Researcher: The target is an ankyrin repeat protein from Moumouvirus, and the chain shown may be one domain of it. Ankyrin repeats are helical modules that often serve as protein-binding surfaces.
Target sequence: MDFANYYGSDSEILDWWLNSGLELKYTEKAMNLASQKGYINKLNWWLKSGLELKYTKEAFNFDCNERDKQIVIDWWNSSGLRNKKLIYF
The starting binder is a 92-residue minibinder.
Starting binder sequence: QNSLSASELKKKIKEGLRDIFEIFRKKGAESEEAFKALEKLIRALREAFKGKGDEKSEPVEEAAKLANSRSKDDMIDALNELIELFLMMEDQ

Computed backbone of the complex, before any changes:
Amino acid sequence: MDFANYYGSDSEILDWWLNSGLELKYTEKAMNLASQKGYINKLNWWLKSGLELKYTKEAFNFDCNERDKQIVIDWWNSSGLRNKKLIYF
Amino acid sequence: QNSLSASELKKKIKEGLRDIFEIFRKKGAESEEAFKALEKLIRALREAFKGKGDEKSEPVEEAAKLANSRSKDDMIDALNELIELFLMMEDQ
């Protein structure tokens, strides 16, 4: 009964995965795509997860409308990430 | 927000992942129940992405390959592939 659908949030499934005790395997594809498409809730989840953040310059090949693009750019600028040599704006 | 079909697919993935996770915890990742739960979700995803050759189909096919071995490590790797697919899907 207490599923992610009840709260309407992707983060419940992802938090469950994070706390599972399983070996967690992921690539840069997830963050790259979240950035490209403007999935800001997924980007926020990554930032708070404590996991190693994996992304490349492809994260900045935006494929979303101009409003979402600006939101993601602002997210990167405010995120506290220090690999700034890979961020082009 | 998401269209009706996209929203329903995401709901099915969430439900399938939760079921798989409970079975992994209760029965073990190499159990017959775990394979059936993974196979059920993989089959639904294959149907949903049929005719859409995009990067979302790759994790589904890799998960299918991994699940066929049924080893504990490969079943966990299959689950990780499906989680990465979920991470690549549109926000609600």
How does it sit?

Modeller: Binder helices 1 and 4 do most of the work. From helix 1, Lys10 and Lys14 form salt bridges with target Asp10, Leu17 meets target Ile13, and Phe21 lies against target Trp16 and Trp17. From helix 4, Asn80 and Glu84 hydrogen-bond to the target's loop, while Ile83, Phe86 and Leu87 fill greasy ground between them. The binder's C-terminal tail follows, where Asp91 pairs with target Lys42. All of this, structures and binding outcomes alike, is computed; nothing here is a laboratory measurement.

Researcher: Take Ile83→Leu, in the middle of helix 4. What happens?

Modeller: This variant is expected to be a much weaker binder, so the starting design stays the reference. Ile83 rests on target Trp17; Leu83 loses that contact and only grazes target Ile13 and Leu24. The two side chains are equal in size but branch differently, so shape probably matters here. Binder Asp91 also loses its contacts with target Tyr39 and the backbone of Ile40 and Asn41.

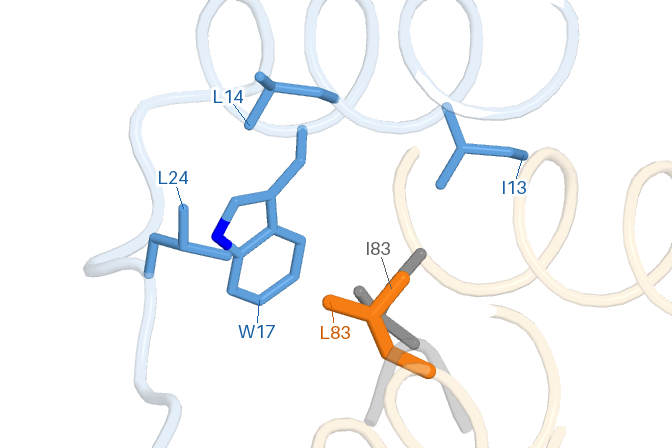
Ile83→Leu, with the old side chain in gray, the new one in orange, and target Ile13, Leu14, Trp17 and Leu24 in blue. Only one of the repeated predictions is pictured each time, with dashes for its possible hydrogen bonds; only those that persist from model to model count as bonds in the text.

Researcher: And Phe21→Val + Asp77→Glu + Glu84→His + Gln92→Leu, which spans helix 1, helix 4 and the tail?

Modeller: Together, these edits are predicted to be severely damaging, and none is kept. Before them, Phe21 covers target Trp16 and Trp17, Asp77 forms a salt bridge with target Lys25, and Glu84 hydrogen-bonds to target Thr27; Gln92 does little. The model finds no placement of the new side chains that it trusts, so there are no new contacts to interpret and no way to single out one edit.

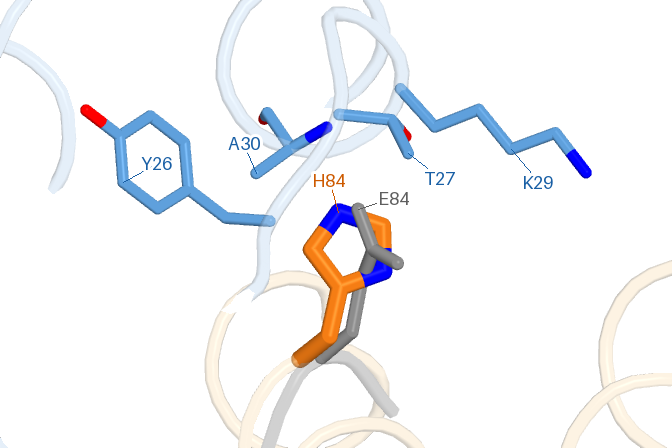
Glu84→His, shown with target Tyr26, Thr27, Lys29 and Ala30.

Researcher: What about Glu90→Pro, in the tail just past helix 4?

Modeller: It is predicted to be advantageous, and Pro90 becomes part of the best design so far. Glu90 already touches target Tyr39. Pro90 keeps that contact, and its backbone now hydrogen-bonds to target Lys42. Proline's stiffness may help hold the tail in place, though that is an inference.

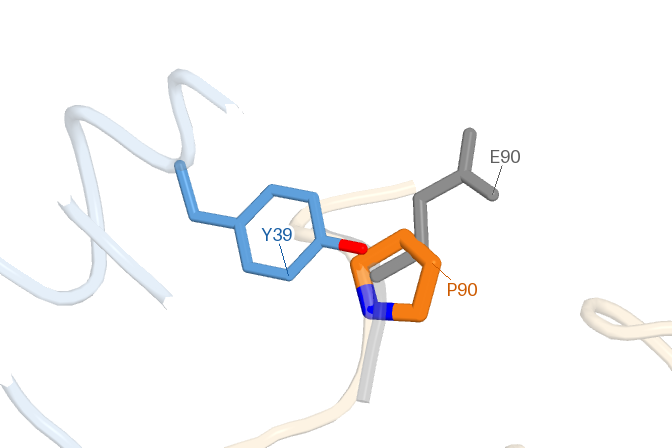
Glu90→Pro, shown with target Tyr39.

Researcher: On that design, try Phe21→Trp + Lys56→Val + Leu79→Pro + Pro90→Ser. The sites are in helix 1, helix 3, helix 4 and the tail.

Modeller: Binding is predicted to weaken greatly, so the best design so far is unchanged. Trp21 actually keeps target Trp16 and Trp17 and adds Ile13. Ser90 still meets target Tyr39 but loses the backbone bond to Lys42, while Lys56 and Leu79 had only marginal contacts to lose. Proline generally disrupts helices, which makes Pro79 a plausible culprit, but the four edits cannot be separated.

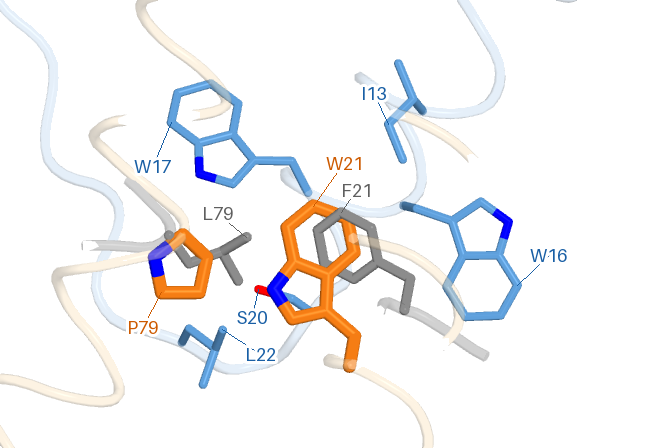
Phe21→Trp and Leu79→Pro, shown with target Ile13, Trp16, Trp17, Ser20 and Leu22.

Researcher: Now Ile83→Gln + Asp91→Glu, one in helix 4 and one in the tail.

Modeller: This pair is expected to give a far weaker binder and is not carried forward. Gln83 still lies against target Trp17, but it puts a polar group where Ile83 was greasy. Glu91 keeps its hydrogen bonds to the backbone of target Ile40, Asn41 and Lys42, yet loses the salt bridge Asp91 made with the Lys42 side chain. Either change might contribute; the variant doesn't say which.

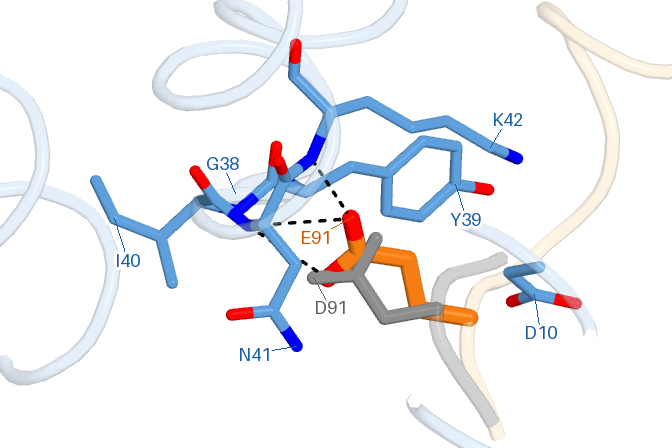
Asp91→Glu, shown with target Asp10, Gly38, Tyr39, Ile40, Asn41 and Lys42.

Researcher: Next, Leu17→Ile + Phe21→Asn + Phe24→Met + Glu84→Arg: three edits along helix 1 and one in helix 4.

Modeller: The prediction is strongly damaging, and the best design so far stands. The old side chains cover target Ile13 (Leu17), Trp16 and Trp17 (Phe21) and Leu22 (Phe24), while Glu84 bonds to Thr27. Again the model settles on no reliable placement for the replacements. Swapping Phe21 for polar Asn on a greasy surface looks unfavorable, but that is only a guess within a group of four.

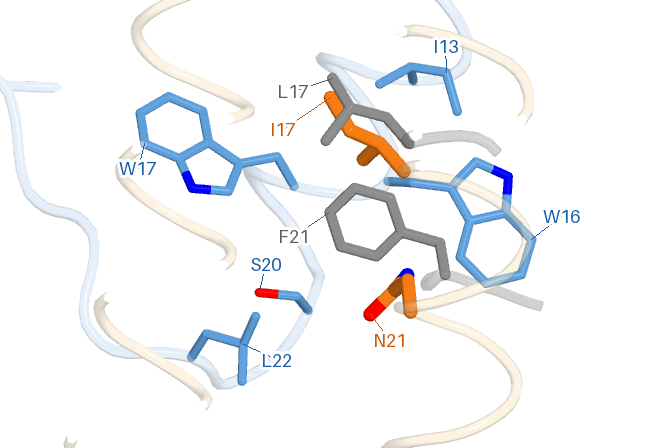
Phe21→Asn and Leu17→Ile, shown with target Ile13, Trp16, Trp17, Ser20 and Leu22.

Researcher: How does Lys10→Met + Lys14→Arg fare, near the start of helix 1?

Modeller: The pair is predicted to strengthen binding, and both edits are kept. In the best design so far, Lys10 holds the salt bridge with target Asp10 but sits close to Lys42, which is also positive, and Lys14 touches Ser9. Afterwards Arg14 makes the salt bridge with Asp10 and reaches Ile13, while Met10 has no lasting contact. One likely reason is that the attraction to Asp10 survives without a binder lysine crowding Lys42. The two edits are not tested apart.

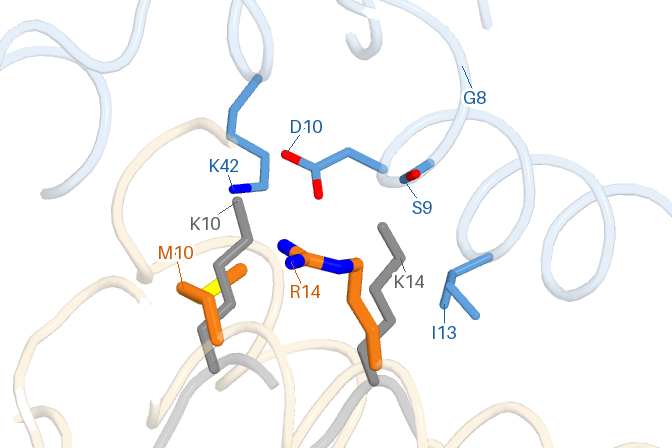
Lys14→Arg and Lys10→Met, shown with target Gly8, Ser9, Asp10, Ile13 and Lys42.

Researcher: Then Phe86→Asn, near the end of helix 4.

Modeller: This variant is expected to be a much weaker binder, and Phe86 remains. Phe86 lies across target Asp10, Ile13 and Leu14. Asn86 merely brushes Asp10, Leu14 and Lys42. A small polar side chain probably cannot replace the greasy cover of an aromatic ring.

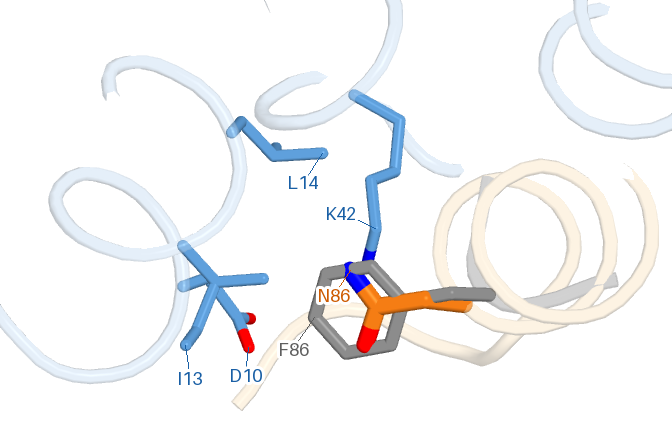
Phe86→Asn, shown with target Asp10, Ile13, Leu14 and Lys42.

Researcher: And Asn80→Leu + Glu84→Ser, one turn apart on helix 4?

Modeller: Binding is predicted to weaken sharply, so neither edit is kept. Asn80 hydrogen-bonds to target Trp17 and to the backbone of Glu23; Leu80 only rests on Leu22. Glu84 bonds to Thr27, whereas Ser84 reaches nothing steadily. The likely cost is the lost hydrogen bonding, shared between the two sites in a proportion this variant cannot give.

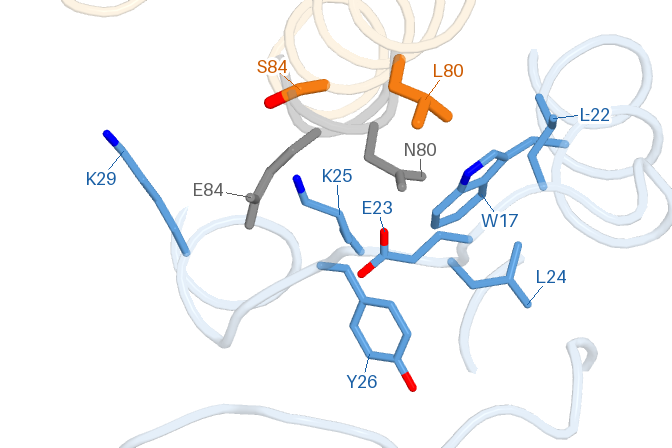
Asn80→Leu and Glu84→Ser, shown with target Trp17, Leu22, Glu23, Leu24, Lys25, Tyr26 and Lys29.

Researcher: Consider Phe21→Ile + Arg25→Lys + Pro59→Asn + Leu87→Met, over helices 1, 3 and 4.

Modeller: The set is predicted to be advantageous, and all four edits join the best design so far. Ile21 gives up target Trp17 but keeps Trp16 and gains Ile13. Asn59 makes a new hydrogen bond to target Lys29, where Pro59 made no contact. Met87 keeps Leu14, Ala30, Trp45 and Trp46 and adds Trp17; Lys25 only skims Trp16. The extra contacts fit the outcome, but credit belongs to the group.

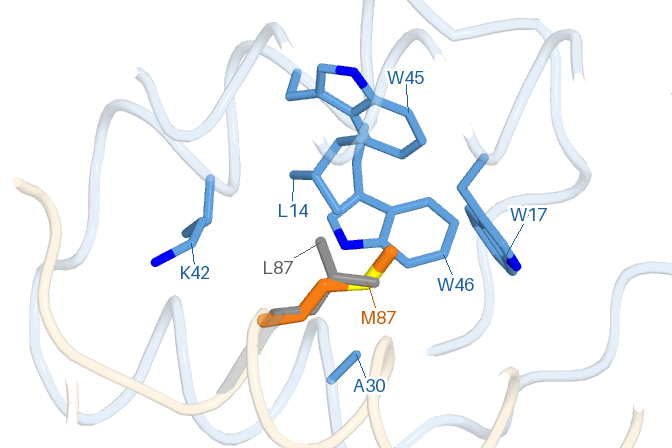
Leu87→Met, shown with target Leu14, Trp17, Ala30, Lys42, Trp45 and Trp46.

Researcher: What does Glu84→Gly + Met88→Trp do, both on helix 4?

Modeller: It is predicted to be heavily damaging, and the best design so far is unchanged. Trp88 holds the same target residues as Met88, Lys29 and Leu33. Gly84 has no side chain to bond with Thr27, and that loss is the likelier problem, though the pair leaves it unproven.

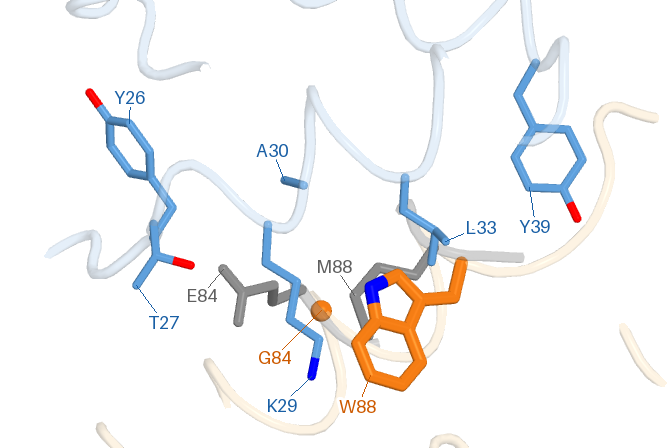
Met88→Trp and Glu84→Gly, shown with target Tyr26, Thr27, Lys29, Ala30, Leu33 and Tyr39.

Researcher: Glu84→Asp alone keeps the charge. Does that matter?

Modeller: The variant is still expected to be a far weaker binder, so Glu84 stays. Asp84 forms a salt bridge with target Lys29 but loses every contact with Thr27, both side chain and backbone. Asp is shorter than Glu, so reach is probably as important as charge.

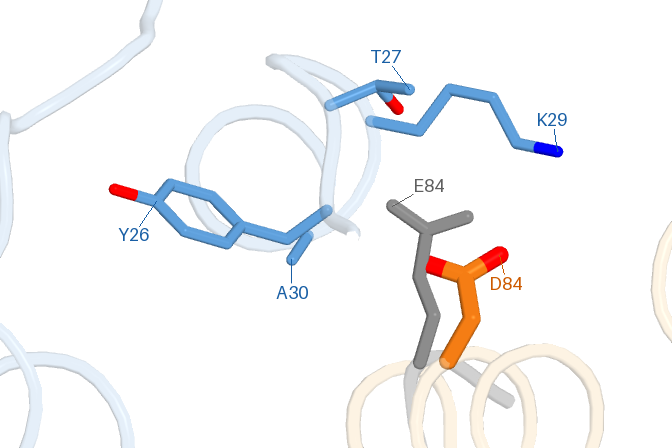
Glu84→Asp, shown with target Tyr26, Thr27, Lys29 and Ala30.

Researcher: And Glu84→Met, similar in length but uncharged?

Modeller: Predicted to weaken binding, though less drastically than Asp84; it is not adopted. Met84 lies against target Tyr26, Lys29 and Ala30, but the hydrogen bonds to Thr27 are gone. New greasy contact apparently doesn't repay them.

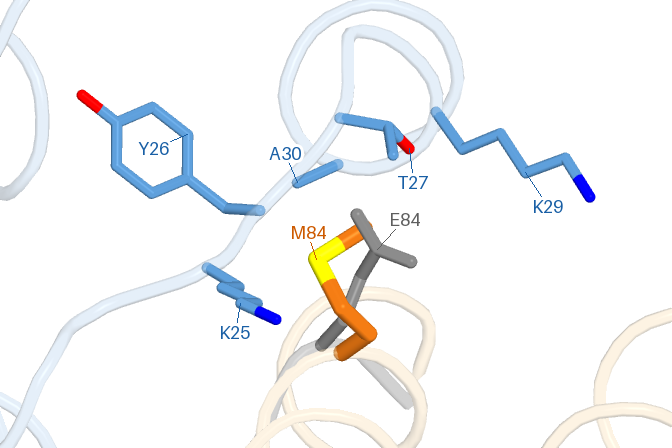
Glu84→Met, shown with target Lys25, Tyr26, Thr27, Lys29 and Ala30.

Researcher: Back one turn: Asn80→Ser, on its own.

Modeller: This edit is predicted to be damaging, and Asn80 is retained. Ser80 still touches target Lys25 but loses the hydrogen bonds to Trp17 and the Glu23 backbone, along with Leu24. Serine is polar too, but probably too short to do the same job.

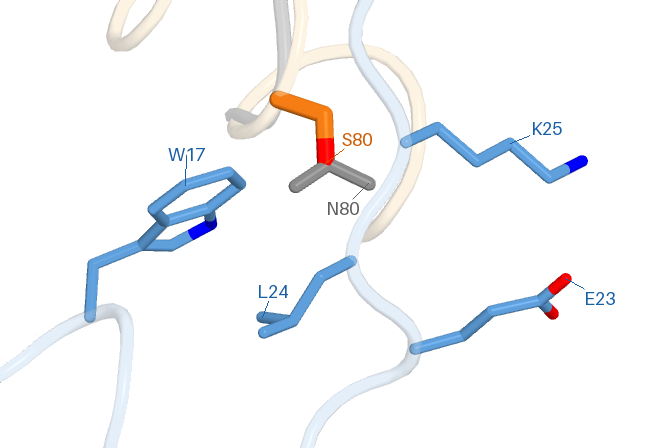
Asn80→Ser, shown with target Trp17, Glu23, Leu24 and Lys25.

Researcher: Glu84→Trp puts a large aromatic at that helix 4 site. The effect?

Modeller: A weaker binder is expected, so the best design so far keeps Glu84. Trp84 covers target Lys29, Ala30 and Leu33 yet makes no hydrogen bond to Thr27. As with Met84, added bulk seems a poor trade for that polar link. The salt bridge between binder Arg14 and target Asp10 also disappears.

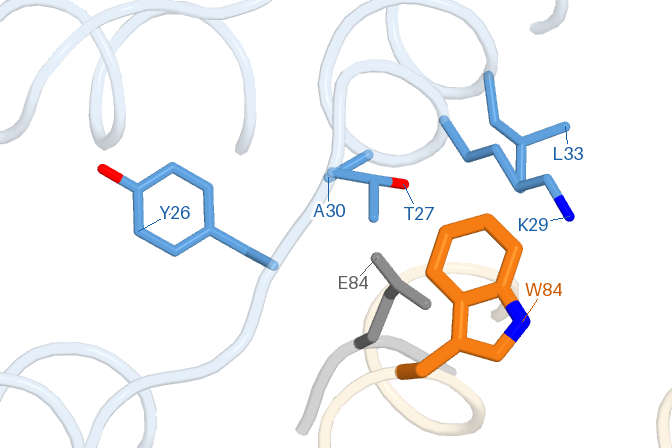
Glu84→Trp, shown with target Tyr26, Thr27, Lys29, Ala30 and Leu33.

Researcher: Finally, Ile21→Trp + Asn59→Trp + Asn80→Gln + Phe86→Ile, across helices 1, 3 and 4.

Modeller: The combination is predicted to weaken binding greatly, and none of it is kept. Gln80 preserves the hydrogen bonds to target Trp17 and the Glu23 backbone and adds one to the Lys25 backbone, so its contacts don't explain the drop. Elsewhere, Trp21 loses Ile13, Trp59 loses the hydrogen bond to Lys29, and Ile86 keeps only Ile13. Less greasy cover from position 86 may contribute, but the edits cannot be untangled.

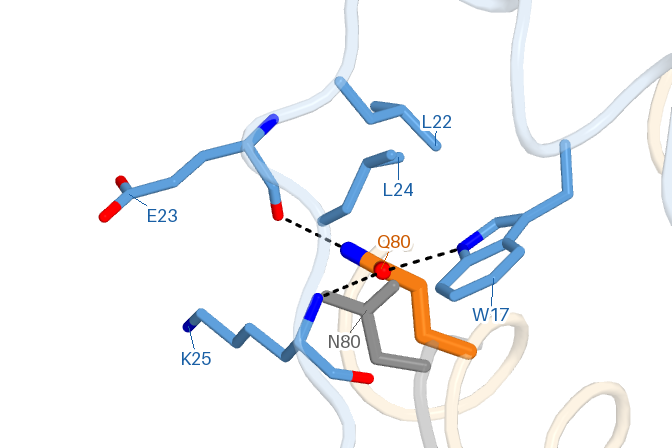
Asn80→Gln, shown with target Trp17, Leu22, Glu23, Leu24 and Lys25.

Researcher: Which design is the overall best?

Modeller: The one carrying Lys10→Met, Lys14→Arg, Phe21→Ile, Arg25→Lys, Pro59→Asn, Leu87→Met and Glu90→Pro. It is expected to be a much stronger binder than the start.
Final binder sequence: QNSLSASELMKKIREGLRDIIEIFKKKGAESEEAFKALEKLIRALREAFKGKGDEKSENVEEAAKLANSRSKDDMIDALNELIELFMMMPDQ

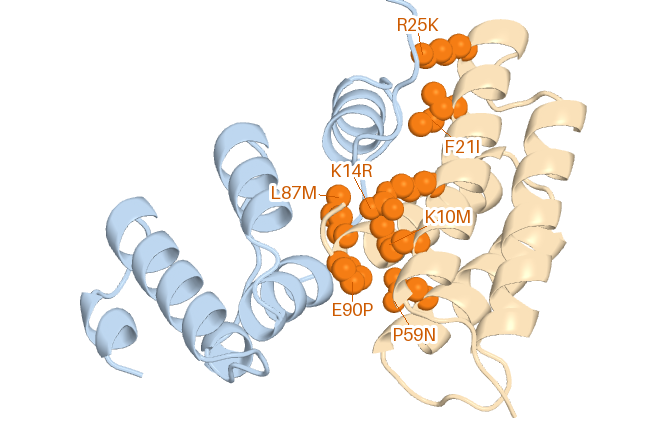
The whole final complex, with the target in pale blue, the binder in pale orange, and the side chains that differ from the start as orange spheres.

Researcher: So what does this target want from a binder?

Modeller: The predictions favor a greasy helical face with polar anchors at set points. Position 84 is the clearest: Glu bonds to target Thr27, and Asp, Met and Trp are each predicted to be worse alone, so neither charge nor bulk suffices. At position 80, Asn suits target Trp17 and the Glu23 backbone; Ser falls short, while Gln remains unresolved because it came with other edits.

For greasy contact, the predictions favor Ile at 83 over Leu, and Phe at 86 over Asn. Ile21 and Met87 work within a successful group, without individual proof. Near target Asp10, Arg14 paired with Met10 looks better than two lysines. In the tail, Pro90 is favored on its own merits, and keeping Asp91 near target Lys42 seems prudent, since Glu91 was tried only alongside another edit.

What to avoid is trading the polar anchors at 80 and 84 for greasy bulk, or putting small polar side chains where Phe86 covers the target.